Interviewer: The binder covers a helical surface of a probable ArsR-family transcriptional regulator from Rhizobium.

The target sequence: MIENDFFRALADPTRRAIFEKLAAGSMNASALREGMEISQPAMSQHLAVLRRAKLVREERQGRFVNYEVDPDGLALIAQWLAKYRAYWPERIAALKVLLKDMDQ

The starting minibinder: SSLFDRIFEILDAILRDPGSVRIKEVNALVGDDEEEEDEDVSSPEGARRWAIRLLQKILKILDSIDDKDDDEAAAAKGEALFMIESWARSQ

A model of the two together, with the target as the first chain:
Amino acid sequence: MIENDFFRALADPTRRAIFEKLAAGSMNASALREGMEISQPAMSQHLAVLRRAKLVREERQGRFVNYEVDPDGLALIAQWLAKYRAYWPERIAALKVLLKDMDQ
Amino acid sequence: SSLFDRIFEILDAILRDPGSVRIKEVNALVGDDEEEEDEDVSSPEGARRWAIRLLQKILKILDSIDDKDDDEAAAAKGEALFMIESWARSQ
């Protein structure tokens, strides 16, 4: 579902770091990788996940591709999470069961 | 917000290297001084069980935080829950 895409996209610490870098300014994938210990294919995969969740977008200029925060991404995140706060108790209960089952 | 900052710091450490996290650090998030022993994490299986135990305590803490009329708390809870779920499903 779309709500799971947003949450899954930002659950990964690397993708949150990428998103925070882009919030400070648009840049290409090579610049994003500076200071991060990830390969170019891994960066491309992370960016694809963020793009599918509509958190970042591409701006293509000929052969160059820059990434930036989708203009409505932060507003969508805030609306999404606040709208669904009634679900947090149920999701916590489900995760408690999942972790309990894994404790073997 | 400073509670959530600490929660995310500890959560990141658990997911990256659970052996680096002491039970006292998790209990300190809510002022719990109960005596609990750290587990032996010298094996991959031990580290995984330790992570599960620490995450169970994090979930209990998240469940205790009131997010009614608090959009920042609601958002932070959601982020933490997705980090835990993502880790669990990758195991």
């Amino acid at each position: 579902m779309i709500e799971n895409d947003f949450f899954r996209a930002l659950a990964d610490p690397t993708r949150r770091a990428i998103f925070e870098k882009l919030a400070a300014g648009s840049m290409n994938a090579s610049a994003l990788r500076e200071g991060m210990e990830i390969s170019q294919p891994a960066m491309s995969q992370h960016l694809a996940v963020l793009r599918r969740a509509k958190l970042v977008r591409e701006e293509r200029q000929g052969r160059f591709v820059n990434y930036e925060v989708d203009p409505d991404g932060l507003a969508l995140i805030a609306q999404w999470l606040a709208k669904y706060r009634a679900y947090w108790p149920e999701r916590i209960a489900a995760l408690k069961v999942l972790l309990k089952d894994m404790d073997q | 917000s400073s509670l959530f900052d600490r929660i995310f710091e500890i959560l990141d450490a658990i997911l990256r290297d659970p052996g680096s996290v002491r039970i006292k650090e998790v209990n300190a998030l809510v002022g719990d001084d109960e005596e609990e022993e750290d587990e032996d994490v010298s094996s991959p299986e031990g580290a995984r069980r330790w992570a599960i135990r620490l995450l169970q305590k994090i979930l209990k803490i998240l469940d205790s935080i009131d997010d009614k009329d608090d959009d920042e708390a609601a958002a932070a809870k959601g982020e933490a829950l997705f980090m835990i779920e993502s880790w669990a499903r990758s195991q």

How do they meet?

Designer: The binder's third and fourth helices lie against a hydrophobic strip formed by the target's Trp88, Ile92, Leu95, Leu99 and Met102, with salt bridges alongside. The structures are computed, and every effect on binding comes from calculation rather than experiment. Each trial changes the parent, the best binder so far, and its changes carry forward only when I say so.

Interviewer: What about arginine in place of Asp63, tyrosine in place of Glu79 and isoleucine in place of Arg89?

Designer: They come out behind in the prediction, with no reliable pose. Only Asp63 has steady contacts in the parent, including a salt bridge to target Lys96. Arginine might repel that lysine, though it isn't tested alone.

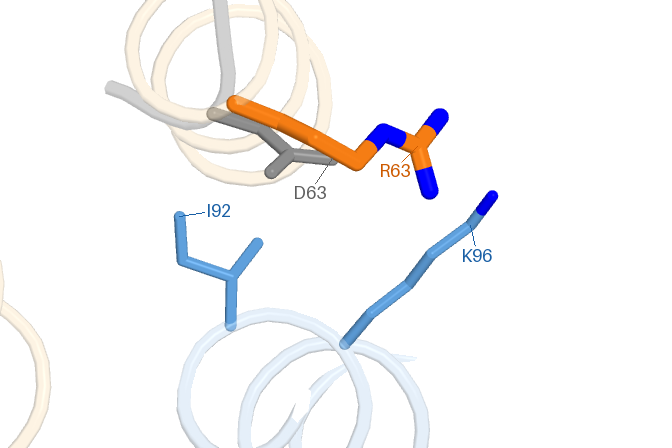
Arginine in place of Asp63 near target Ile92 and Lys96, with the old side chain gray, the new orange and target residues blue. Each close-up shows one of several predicted models, with close polar atoms joined by dashes; a bond that most other predictions lack is treated as absent in the text.

Interviewer: And tyrosine in place of Arg48, glutamate in place of Asp70, phenylalanine in place of Ala74 and aspartate in place of Glu85?

Designer: Predicted binding is reduced, and the placement is uncertain. Ala74 sits against target Arg85, where a ring may not fit, and a shorter acid than Glu85 may miss target Arg91.

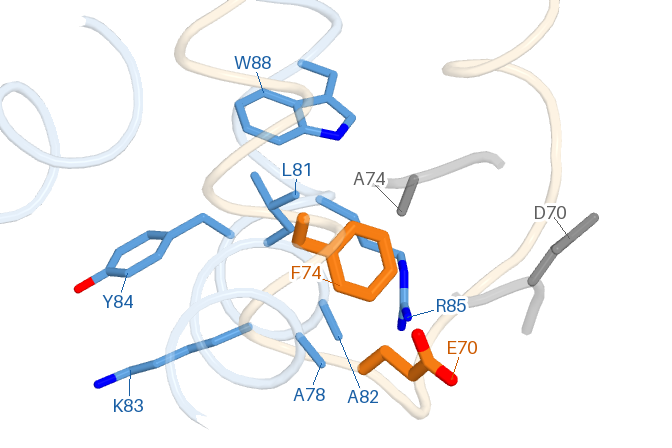
Phenylalanine in place of Ala74 and glutamate in place of Asp70, overlaid on the parent's pose near target Arg85 and Trp88.

Interviewer: Arginine in place of Leu59, valine in place of Ile84 and lysine in place of Glu85?

Designer: The set is predicted to impair binding, and no dependable complex emerges. Possibly the charge at 59 disrupts packing with target Leu95 and Leu99, or the lysine repels target Arg91.

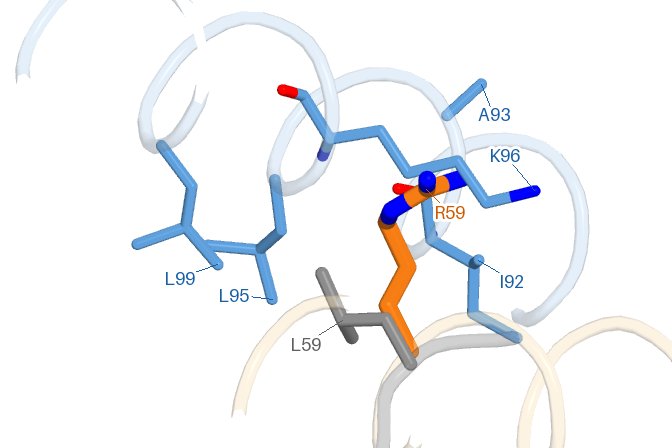
Arginine in place of Leu59, overlaid on the parent's pose near target Leu95, Lys96 and Leu99.

Interviewer: Tyrosine in place of Arg49, alone?

Designer: That is predicted to be deleterious, leaving the pose unresolved. Arg49 only grazes target Asp103 and Gln104, so contacts explain little.

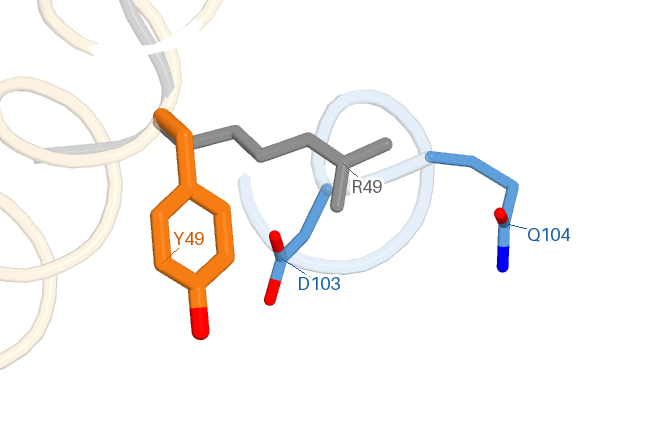
Tyrosine in place of Arg49, overlaid on the parent's pose near target Asp103 and Gln104.

Interviewer: How do phenylalanine in place of Leu55, glycine in place of Ala74 and glutamate in place of Met83 fare?

Designer: They come out behind, without a trustworthy predicted pose. Ala74's backbone hydrogen-bonds to target Trp88, and glycine might loosen the helix there. The other positions contribute little contact in the parent.

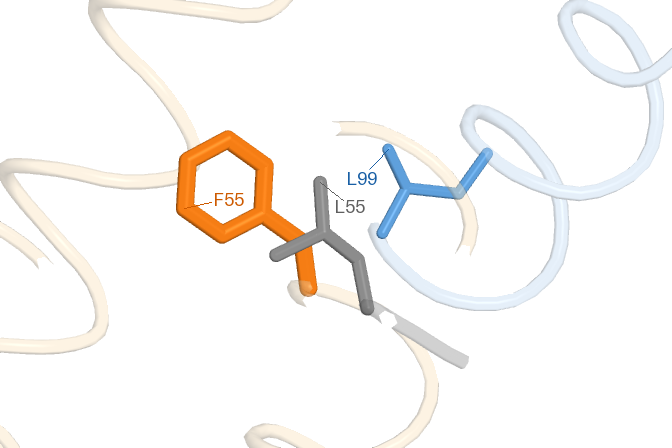
Phenylalanine in place of Leu55 near target Leu99.

Interviewer: Take glutamate in place of Asp67, proline in place of Asp71, leucine in place of Ala75 and glutamine in place of Glu79.

Designer: Predicted binding is greatly improved, and this becomes the parent. On the fourth helix, Leu75 reaches target Ile77 and Leu81. Gln79 meets target Phe7 and Leu10 and hydrogen-bonds to Phe7's backbone, where glutamate made no steady contact. Glu67 shifts from target Arg85 to Trp88, while the salt bridge from 71 and Ala74's hydrogen bond disappear. Covering a second hydrophobic patch plausibly outweighs those losses, but no single change can claim the credit.

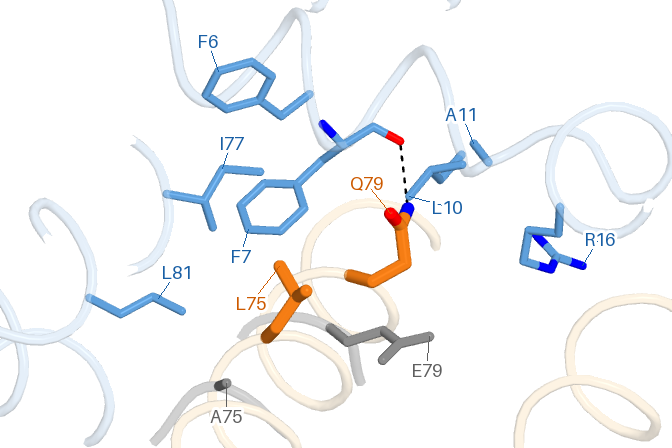
Glutamine in place of Glu79 and leucine in place of Ala75 near target Phe7, Leu10, Ile77 and Leu81.

Interviewer: What does aspartate in place of Pro71 do?

Designer: It comes out far ahead in the prediction and is kept. Proline merely brushes target Leu81, whereas aspartate restores the salt bridge to target Arg85. Ala74 regains its hydrogen bond and Leu75 reaches target Phe7, suggesting that the charge pair helps seat the helix. The preceding gain apparently came despite the proline.

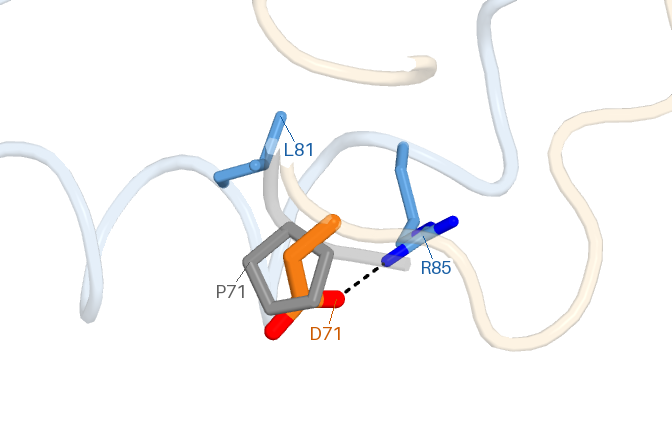
Aspartate in place of Pro71 near target Leu81 and Arg85.

Interviewer: Then aspartate in place of Glu67, isoleucine in place of Gln79 and tyrosine in place of Phe82?

Designer: Together they are predicted to be beneficial, giving a new parent. Ile79 gives up glutamine's hydrogen bond but still covers target Phe7 and Leu10, greasy partners that should suit it. Tyr82 keeps the ring's contacts with target Phe7 and Arg8 and adds Asn4 and Ala11. Position 67 retains a backbone hydrogen bond with target Arg85.

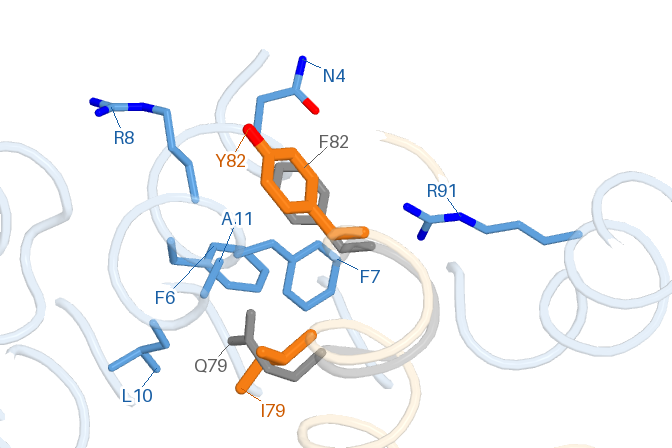
Tyrosine in place of Phe82 and isoleucine in place of Gln79 near target Asn4, Phe7, Arg8, Leu10 and Ala11.

Interviewer: Consider glutamine in place of Trp50, alanine in place of Leu75, arginine in place of Met83 and glutamate in place of Ser86.

Designer: Predicted binding is sharply reduced. Alanine keeps target Phe6 but loses Phe7 and Leu81, and Arg83 brings positive charge near target Arg16. Either could hurt. Positions 50 and 86 make no steady target contact before or after.

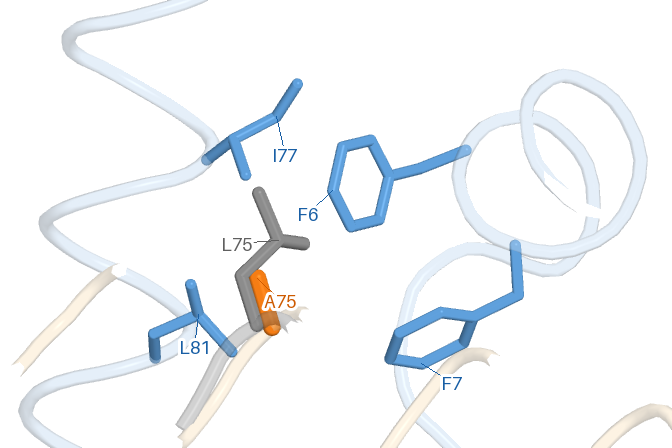
Alanine in place of Leu75 near target Phe6, Phe7 and Leu81.

Interviewer: Asparagine in place of Asp12, alanine in place of Leu55, tyrosine in place of Leu62 and alanine in place of Asp67?

Designer: These fall far behind in the prediction, with no clear docking. Asp12, on the first helix, forms a salt bridge with target Arg16 that neutral asparagine cannot, although the other changes may contribute.

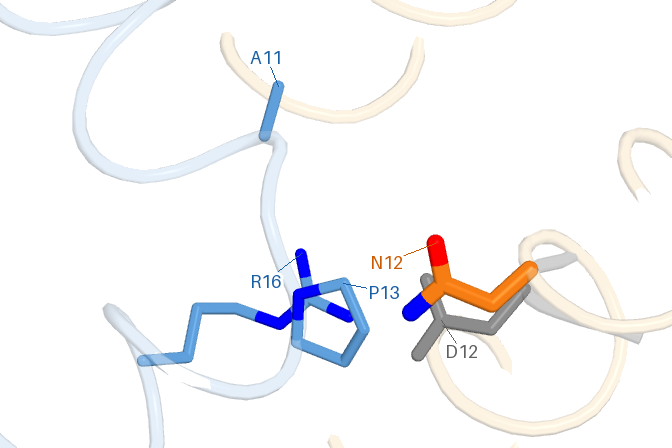
Asparagine in place of Asp12, overlaid on the parent's pose near target Pro13 and Arg16.

Interviewer: Glutamate in place of Asp69?

Designer: Predicted binding is essentially unchanged, so the parent stays. Either acid in this loop only skims target Arg85.

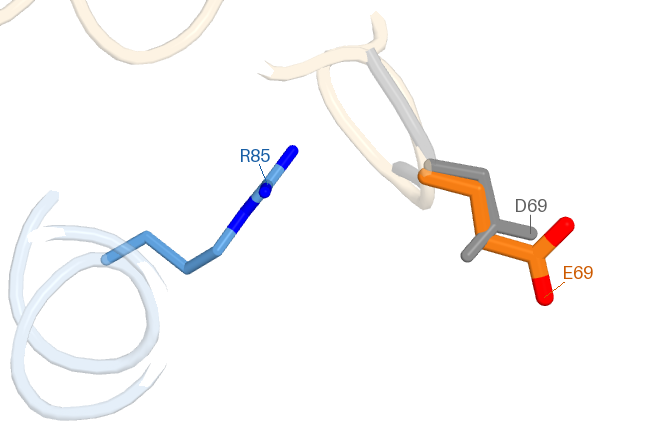
Glutamate in place of Asp69 near target Arg85.

Interviewer: What of phenylalanine in place of Leu59, methionine in place of Lys77 and tryptophan in place of Leu81?

Designer: They are predicted to be strongly deleterious, and no firm pose results. Both binder leucines nestle against target Leu95, where larger rings may crowd the fit. Lys77 lies along target Trp88, another contact put at risk.

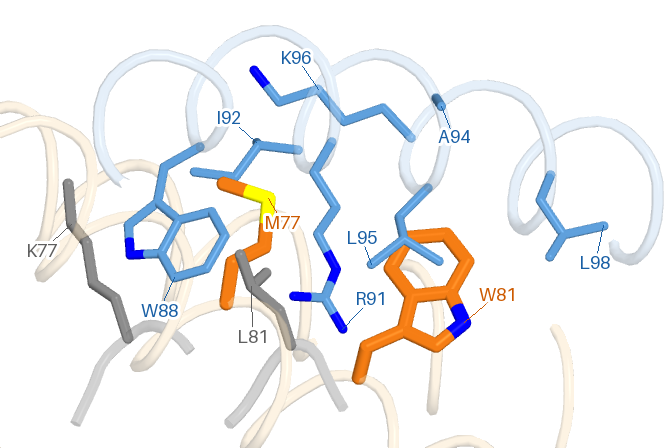
Tryptophan in place of Leu81 and methionine in place of Lys77, overlaid on the parent's pose near target Trp88, Ile92 and Leu95.

Interviewer: Valine in place of Ile52, tyrosine in place of Leu59, glutamate in place of Asp71 and valine in place of Ile84?

Designer: Predicted binding is much reduced, with the arrangement in doubt. The set disturbs Ile52's packing against target Leu99 and Met102, the fit at 59 and the partner of target Arg85. Their effects can't be separated.

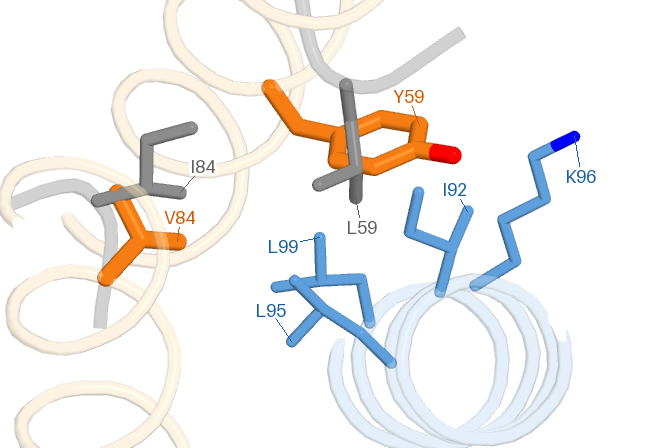
Tyrosine in place of Leu59 and valine in place of Ile84 near target Leu95 and Leu99.

Interviewer: And just aspartate in place of Leu59?

Designer: It is predicted to impair binding severely, yielding no credible pose. Leucine lies against target Leu95, Lys96 and Leu99, where burying a short acid is probably costly. Along with the arginine and aromatic variants, this suggests that both shape and hydrophobicity matter.

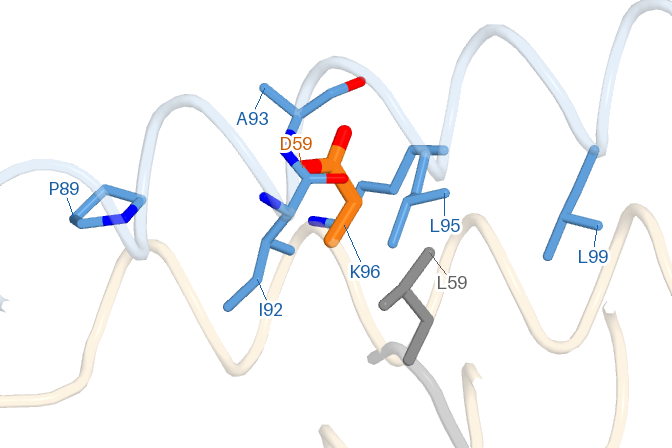
Aspartate in place of Leu59, overlaid on the parent's pose near target Leu95, Lys96 and Leu99.

Interviewer: Tryptophan in place of Gln56, tryptophan in place of Leu62 and glutamate in place of Asp71?

Designer: The prediction puts them far behind. Trp56 adds contact with target Lys96, and Trp62 settles against target Ile92. However, Glu71 loses the bridge to target Arg85, and Ala74 loses its hydrogen bond. Asp67 picks up a bridge to that arginine, but the added contacts apparently don't compensate.

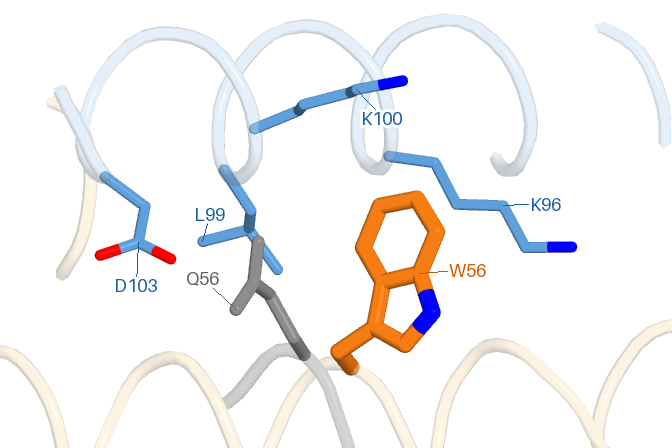
Tryptophan in place of Gln56 near target Lys96 and Leu99.

Interviewer: How about leucine in place of Phe4, serine in place of Arg48, glutamate in place of Asp71 and leucine in place of Met83?

Designer: Predicted binding is heavily reduced, and the binder finds no definite position. Glutamate at 71 recurs, hinting that length matters as well as charge, though it never appears alone. Met83's contact with target Ala11 is also at stake.

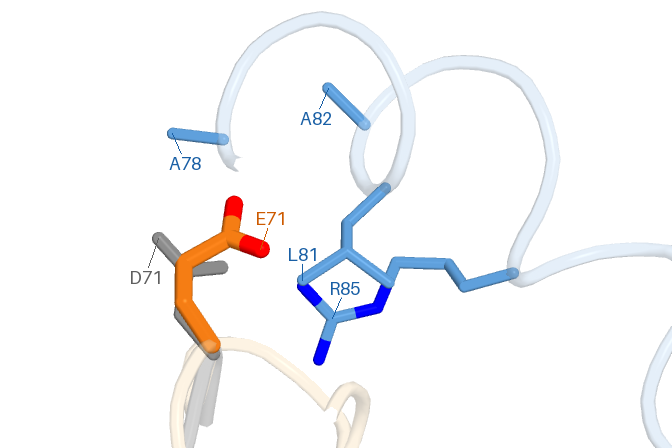
Glutamate in place of Asp71, overlaid on the parent's pose near target Leu81 and Arg85.

Interviewer: Alanine in place of Asp71, phenylalanine in place of Tyr82 and glutamine in place of Glu85?

Designer: This combination is predicted to be deleterious. Positions 71 and 85 lose their salt bridges to target Arg85 and Arg91, and the ring at 82 no longer reaches target Asn4. Asp67 again bridges to Arg85, seemingly without making up the difference.

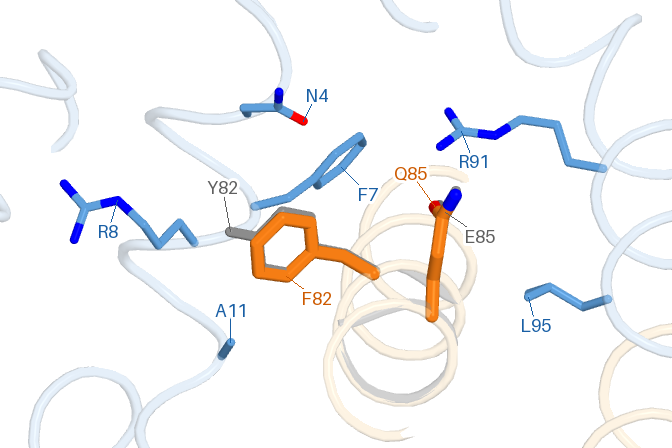
Phenylalanine in place of Tyr82 and glutamine in place of Glu85 near target Asn4, Phe7 and Arg91.

Interviewer: Leucine in place of Asp12?

Designer: It comes out far behind in the prediction. Leucine still touches target Pro13 but cannot pair with target Arg16. With nothing else changed, the lost salt bridge is the likeliest cause.

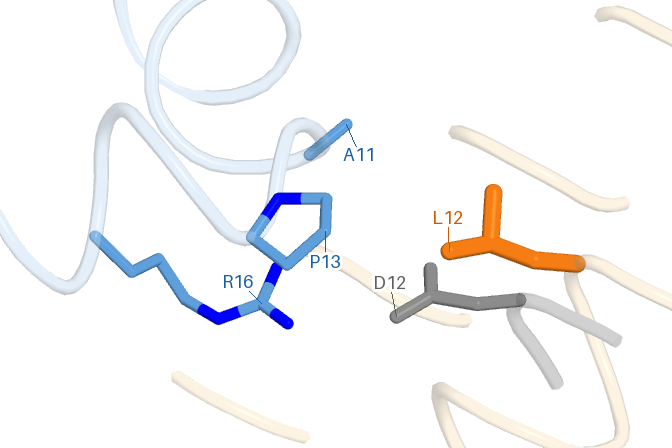
Leucine in place of Asp12 near target Pro13 and Arg16.

Interviewer: Which design is best overall?

Designer: The current parent, which has a confidently modelled interface and is predicted to bind far better than the start. It carries leucine in place of Ala75, isoleucine in place of Glu79 and tyrosine in place of Phe82.

Its sequence: SSLFDRIFEILDAILRDPGSVRIKEVNALVGDDEEEEDEDVSSPEGARRWAIRLLQKILKILDSIDDKDDDEAALAKGIALYMIESWARSQ

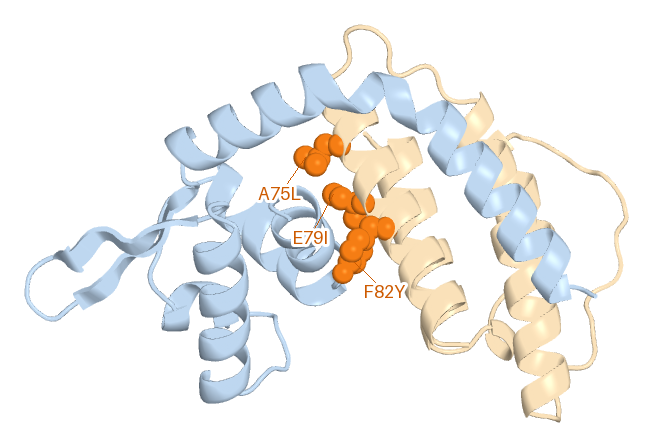
The final complex, with the target pale blue, the binder pale orange and side chains differing from the start as orange spheres.

Interviewer: So what does this target want?

Designer: The predictions favor covering two hydrophobic areas. The binder's Ile52, Leu59 and Leu81 supply aliphatic side chains for the strip around target Leu95 and Leu99, while Leu75, Ile79 and Tyr82 cover the patch around target Phe7. They also favor acids facing the target's positive charges: Asp71 for Arg85, Asp12 for Arg16 and, less certainly, Asp63 for Lys96 and Glu85 for Arg91.

They disfavor charge at 59, leucine at 12 and proline at 71. Judging only from combined changes, they also argue against rings at 59 or 81, shrinking Leu75, replacing Ala74, lengthening Asp71 and putting positive charge beside the target's arginines.